A binder at this site had to cover a patch of aliphatic and aromatic side chains while accommodating the acids, bases and amides around it. The site belonged to a DUF2384 domain-containing protein from a Saprospiraceae bacterium. All structures and binding outcomes described here were computed predictions, and none was measured experimentally.

Target sequence: MQNPINYSIKSEPLLWVIHDPSAVYEGDIISSIRKGITRRQFMAFVKEVKQSVSALAEVIPASYSSLTKKDRYDKATSERMVELAEVFAQGSEVFGDVTKFNSWLESTSQPLGGVTPFSLLDTSIGISLVKDELGNIDHGIIA

Starting 66-residue minibinder: MFEELEKLAEKVMKEAKENVSKGKIQIFFLLIFLEEIIDEAEKEGDEEGAEKYKKLLEKLFEFVES

Modelled complex:
């Protein structure tokens, strides 16, 4: 039985981060998105997923200059960063490592209409399509 | 609750060091979440709690940045 959650000091949403990455979009993450993701947090993400700021600038609603110079990002930018983090969590799990997932992101996908999955990450709808395709791959349907 | 969070952080760092993809992505979310907990502890005047969480947060950043 889980202990009661104390959101004033000792929040317990970490349990959902451990068990289900999709749960990271629940209420506590919304507050963080509204406050804004920091540059240090974003650069840690970029490093962990083996991407570049220049590549991610193509799908994040912020310029390369803004991403490299601002200390804290606006709500739209921060929300996209969280959306991308969930895509990478799911994709890395499905493919077994982030390097294999990155290769898939850059390869033309016929199930996704003959485009690269990466090119779809610039909208929430495109992100949803990529996540759906990752689910199909996870269940044995060839991408 | 700090002890559970510290155990989680150690598990996630170990998994990331062992090249487990889930552990690597979980660090990003943990960095975000620890900032929120620190802010809440400061709002409540819990200086001791805030300091412990800040040390854990910096440990995670140093791990990723190393």
């Amino acid at each position: 039985m889980q202990n009661p959650i104390n959101y004033s000091i000792k929040s317990e949403p970490l349990l959902w981060v451990i068990h289900d990455p999709s749960a990271v979009y629940e209420g506590d993450i919304i507050s963080s998105i509204r406050k804004g993701i920091t540059r240090r947090q974003f650069m840690a993400f970029v490093k962990e997923v083996k991407q570049s700021v220049s590549a991610l600038a193509e799908v994040i609603p912020a310029s390369y200059s803004s991403l490299t110079k601002k200390d804290r990002y606006d709500k739209a930018t921060s929300e996209r960063m969280v959306e991308l983090a969930e895509v990478f969590a799911q994709g890395s799990e499905v493919f077994g490592d982030v390097t294999k997932f990155n290769s898939w992101l850059e390869s033309t996908s016929q199930p996704l209409g003959g485009v690269t999955p990466f090119s779809l990450l610039d909208t929430s709808i495109g992100i949803s399509l990529v996540k759906d395709e990752l689910g199909n791959i996870d269940h044995g349907i060839i991408a | 609750m700090f002890e559970e969070l510290e155990k989680l952080a150690e598990k996630v760092m170990k998994e990331a060091k062992e090249n487990v993809s889930k552990g690597k992505i979980q660090i990003f979310f943990l960095l975000i979440f620890l900032e929120e907990i620190i802010d809440e502890a400061e709002k409540e005047g819990d200086e001791e709690g805030a300091e412990k969480y800040k040390k854990l947060l910096e440990k995670l950043f140093e791990f990723v940045e190393s």

Binder helix 2 laid F28, F29, I32 and F33 against the target, with E35 and D39 forming salt bridges to target K35. The preceding loop reached target F88 and A89, and helix 3 lay along target R40 and A44.

In the first trial, grafting I32T onto the starting design greatly loosened its predicted grip. In helix 2, I32 had rested against target I29 and I37, whereas threonine made only a backbone hydrogen bond to target S32. Binder L31 and E35 also lost their hydrogen bonds to target Q41. A smaller, polar side chain probably covered this aliphatic patch poorly.

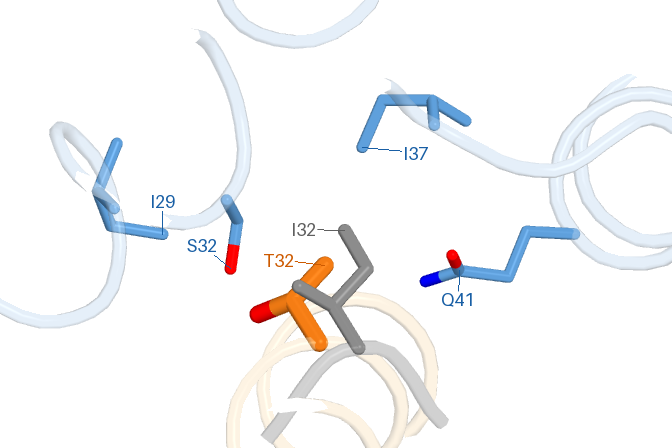
I32T beside target I29, S32 and I37, with the old side chain gray, the new one orange and target residues blue. The close-ups each come from a single predicted structure, whose polar contacts are dashed; the text goes by what most predictions agree on, which may be fewer bonds.

The S21N/F33K variant looked like a better binder than the starting design in the prediction, and became the running best. Loop residue 21 left target S92 for D97 and hydrogen-bonded to the target backbone at V98 as well as G96. As the pose shifted, binder residue 33 traded packing against target S11 and L14 for a salt bridge with target D28. Either polar pairing may have helped.

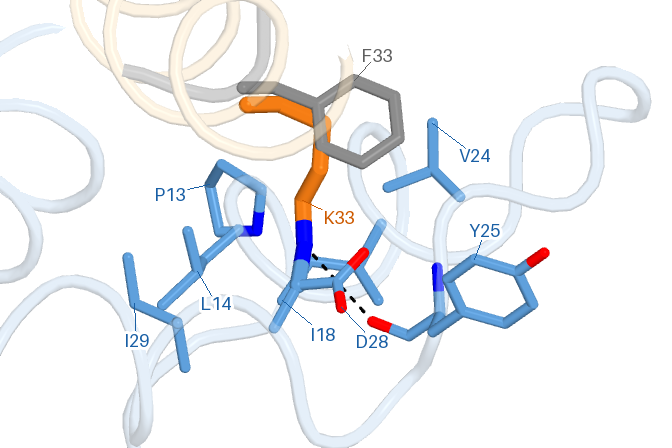
F33K near target L14, Y25 and D28.

With I25T present, the modelled hold tightened, and the change was kept. The loop isoleucine had touched only target A89; threonine also met target F88, and binder F28 gained target I37. The smaller branched residue may have let the loop seat more closely.

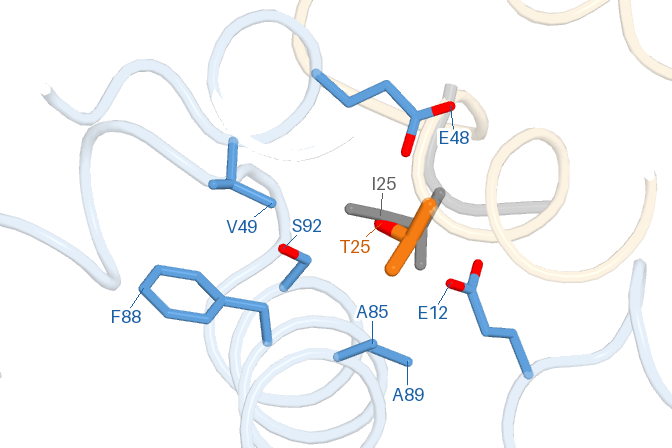
I25T among target A85, F88 and A89.

Grafting F29I/E35M onto the running best sharply weakened its computed grip. In helix 2, F29 had lain against target A85 and E86, while E35 had paired with target K35 and R72 and hydrogen-bonded to Q41. The variant could not be placed reliably, so its contacts were unknown. Losing the ring, the charge or both could have been responsible.

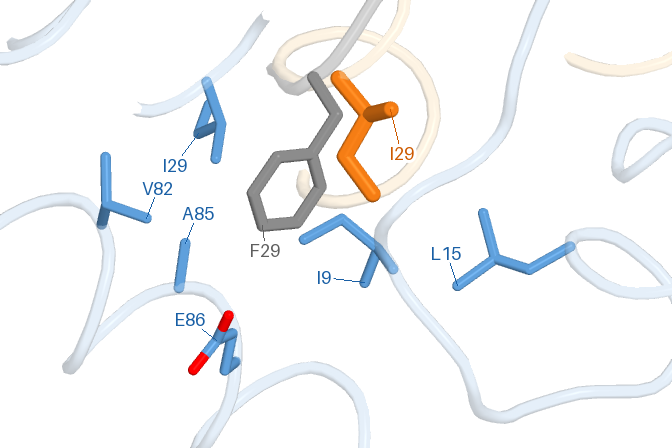
F29I, laid onto the earlier design's pose, near target I29, A85 and E86.

The N21W/E36N variant was predicted to bind less well than the running best. Tryptophan lay against target E93 in a shifted pose, giving up the loop's contact with target D97 and its backbone bond to target V98. In helix 2, N36 replaced a like-charge approach to target D28 with hydrogen bonds to that residue's backbone and to target S32. Disturbance of the loop may have outweighed this relief.

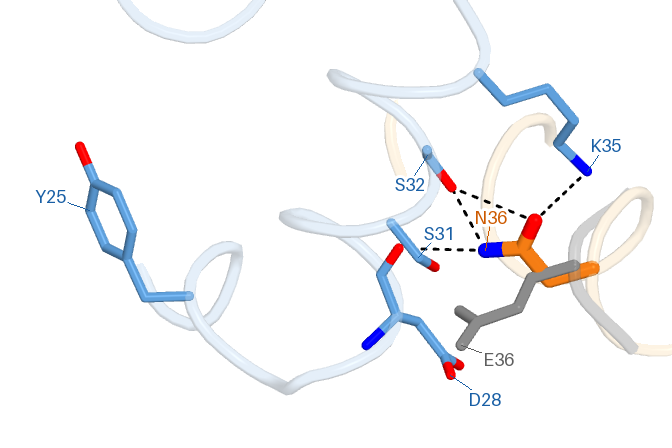
E36N beside target D28, S32 and K35.

Once K24V/I32L was present, the predicted hold tightened, and both changes were carried forward. Loop residue 24 moved from target E48 to F88, S92 and V98, a largely nonpolar surface suited to valine. Binder L32 kept target I37 and exchanged I29 for S32 and Q41. The pose shifted, bringing binder T25 against target F45 and A85. The two contributions were not separated.

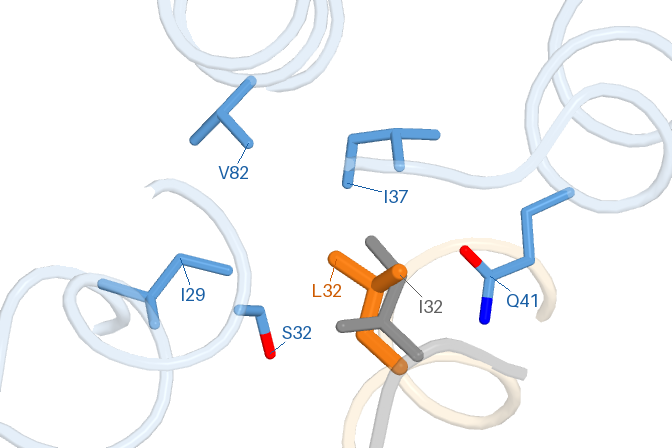
I32L among target I29, S32, I37 and Q41.

Adding E36N/F61Y to the running best left its modelled grip about the same, and the pair was not kept. Binder E36 had only grazed target D28, whereas asparagine hydrogen-bonded to its backbone and to target S32 and K35. In helix 3, tyrosine covered target R40 and Q41 as phenylalanine had. The added hydrogen bonds may have merely replaced bonds to water.

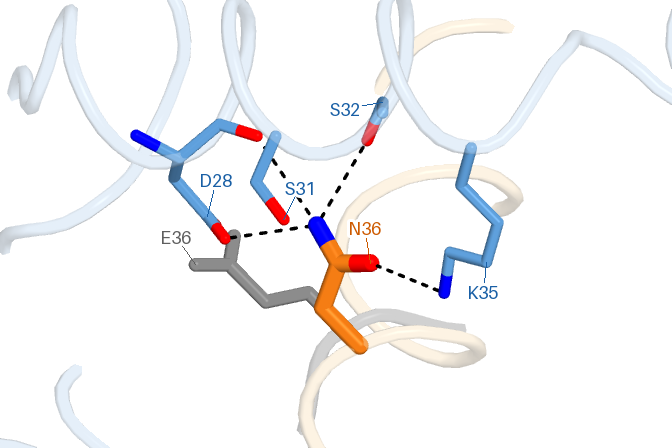
E36N with target D28, S31, S32 and K35.

The L8E/F61Y variant looked like a worse binder than the running best in the model. In helix 1, L8 had leaned on target I18, but glutamate found no steady partner, and the pose moved. Binder Y61 again preserved the contacts with target R40 and Q41. A carboxylate is a poor match for isoleucine, although L8E was never tested alone.

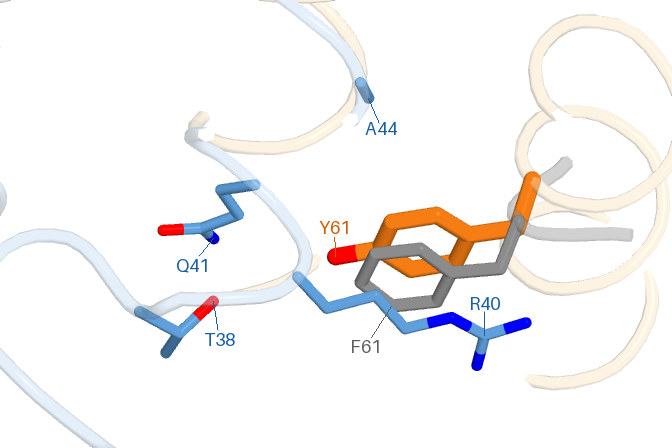
F61Y near target R40, Q41 and A44.

With D39E/E58Q in place, the computed hold was essentially unchanged, and the running best stood. The longer acid in helix 2 kept the salt bridge to target K35, while Q58 in helix 3 replaced a salt bridge to target R40 with a hydrogen bond. These flexible basic side chains seemed to tolerate different polar partners.

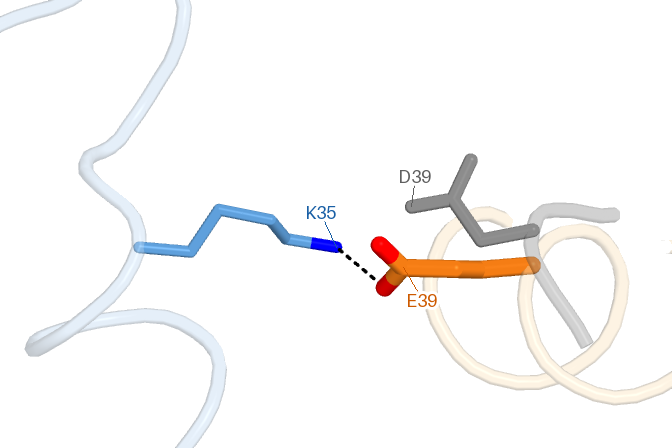
D39E beside target K35.

Grafting A41S onto the running best made no appreciable difference to its predicted grip, and the change was dropped. Although the pose shifted, neither residue at this helix 2 position touched the target steadily, which probably explained the indifference.

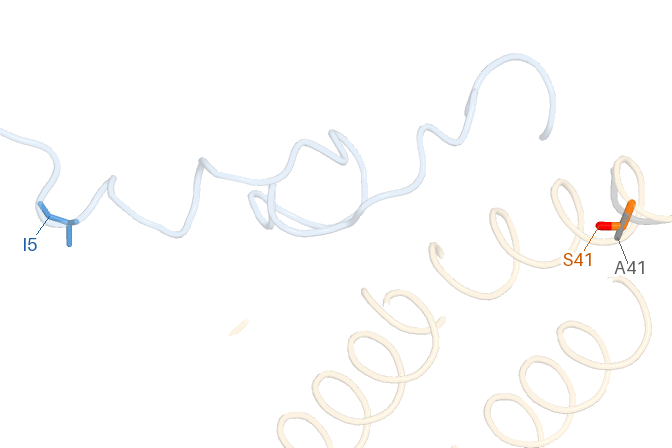
A41S with target I5.

The V24K/F61L variant was modelled as a far worse binder than the running best. Lysine withdrew loop residue 24 from target F88, S92 and V98 and lay against target E48, near the like charge of target K50. Leucine in helix 3 retained target R40 but lost Q41. Reduced packing and repulsion may both have counted in the altered pose.

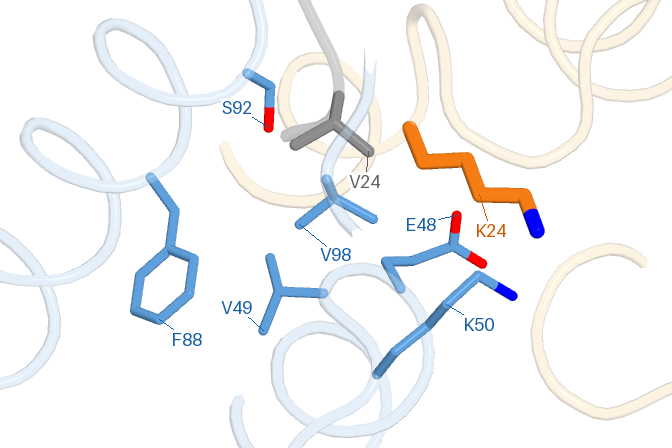
V24K among target E48, K50, F88 and V98.

When F28Y/E40N was present, the expected hold loosened greatly. Binder Y28 still met target Q41, F45 and A85, but lost I37 and the backbone hydrogen bond to target E48. The pose shifted, and binder V24 left target F88 and S92. Binder residue 40, further along helix 2, made no steady contact in either form. A hydroxyl may have fitted poorly in the ring's mostly nonpolar pocket, though this trial did not isolate it.

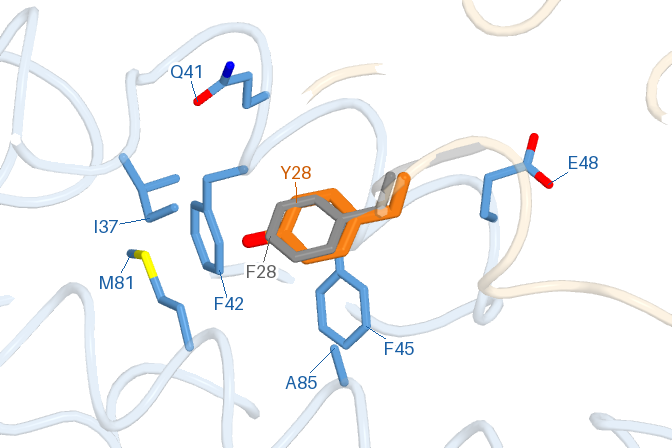
F28Y among target I37, Q41, F45 and A85.

Grafting V20P/Q26K/E36N onto the running best improved its predicted grip, and all three changes were retained. Proline brushed target K50 from a previously unengaged loop position. At the start of helix 2, residue 26 moved from target I18 to L15 while keeping its backbone bond to target E48. Binder N36 again hydrogen-bonded to target D28, S32 and K35. Binder N21 regained its backbone bond to target V98, and binder V24 exchanged target F88 and S92 for V49. The reseated loop may have helped, but no single change could be credited.

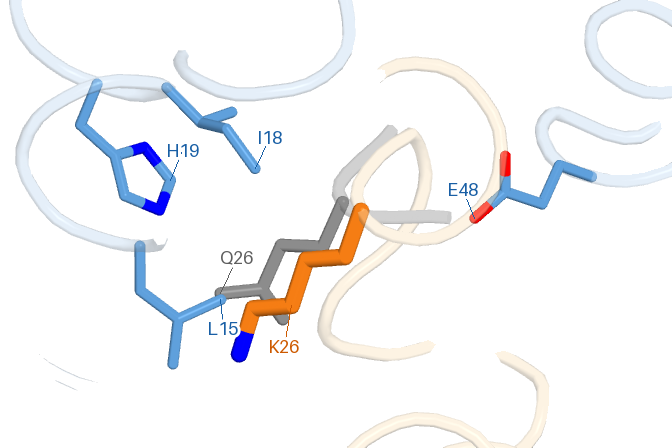
Q26K near target L15, I18 and E48.

The N21V/F61H variant looked weaker than the running best in the prediction. Valine touched target G96 and D97 but lost both packing and backbone bonding with target V98. Histidine in helix 3 kept target R40 without Q41. Binder V24 and T25 also shed contacts, suggesting that the loop was less securely anchored.

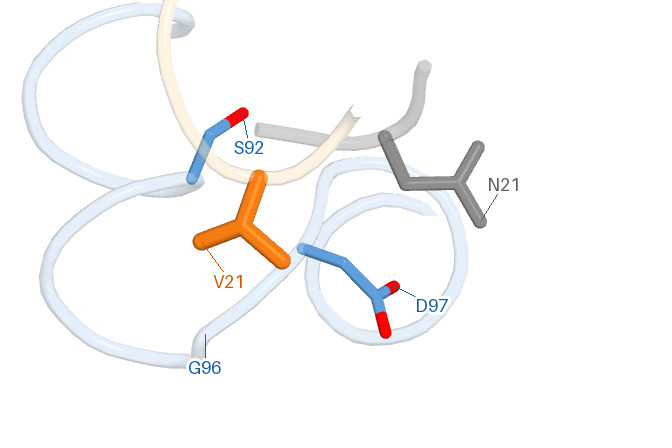
N21V, with the old binder laid onto the new pose, near target S92, G96 and D97.

With E4Y/K33D present, the modelled hold stayed about level, and neither change was adopted. In helix 1, tyrosine just reached target V17, where glutamate had made no steady contact. Binder D33 gave up the salt bridge to target D28 and rested against target Y25. That bridge therefore appeared dispensable, at least alongside E4Y.

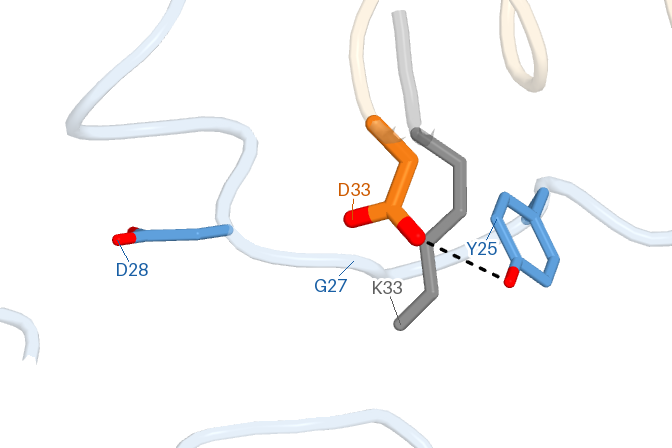
K33D beside target Y25, G27 and D28.

Grafting P20Y/T25F/L30Y onto the running best severely loosened its computed grip. Binder T25 had nestled among target F45, A85, F88 and A89, with a backbone bond to target E48; phenylalanine retained only A89. Neither tyrosine, in the loop or helix 2, engaged the target steadily. The pose moved and the loop lost its backbone bond to target V98, possibly because the added bulk prevented close seating.

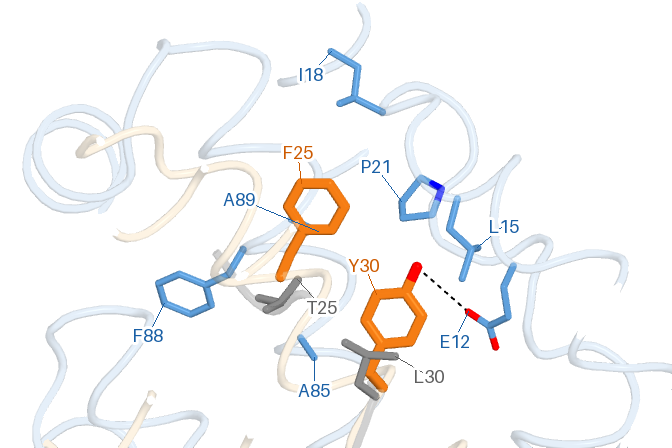
T25F and L30Y with target L15, I18, A85, F88 and A89.

The best design overall carried V20P/S21N/K24V/I25T/Q26K/I32L/F33K/E36N. It was predicted to bind far better than the starting design, with a confidently modelled interface.

Final sequence: MFEELEKLAEKVMKEAKENPNKGVTKIFFLLLKLENIIDEAEKEGDEEGAEKYKKLLEKLFEFVES

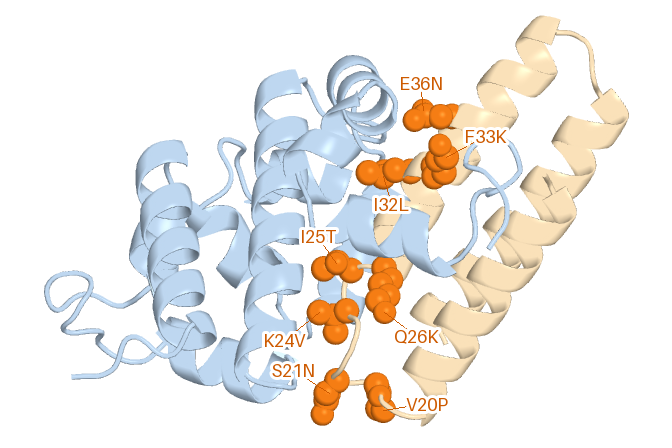
The final complex, with the target pale blue, the binder pale orange and side chains that differ from the start as orange spheres.

The predictions favored a nonpolar center on binder helix 2: F28 against target I37, F45 and A85, F29 against target I18 and I29, and leucine at position 32 against target I37. In the adjoining loop, they favored compact side chains, with N21 bonded to the target V98 backbone, valine at position 24 and threonine at position 25. Around this center, binder E35 paired with target K35 and R72, binder N36 offered a neutral amide near target D28, and binder L8 and F61 added packing from the flanking helices. Binder positions 33, 39 and 58 tolerated other polar residues.

The clearest thing to avoid was a small polar residue such as threonine at binder position 32. On the evidence of combined changes, the predictions also disfavored large aromatics at binder positions 21 and 25, valine at 21, lysine at 24, an acid at 8, a ring hydroxyl at 28, leucine or histidine at 61, and the joint loss of F29 and E35.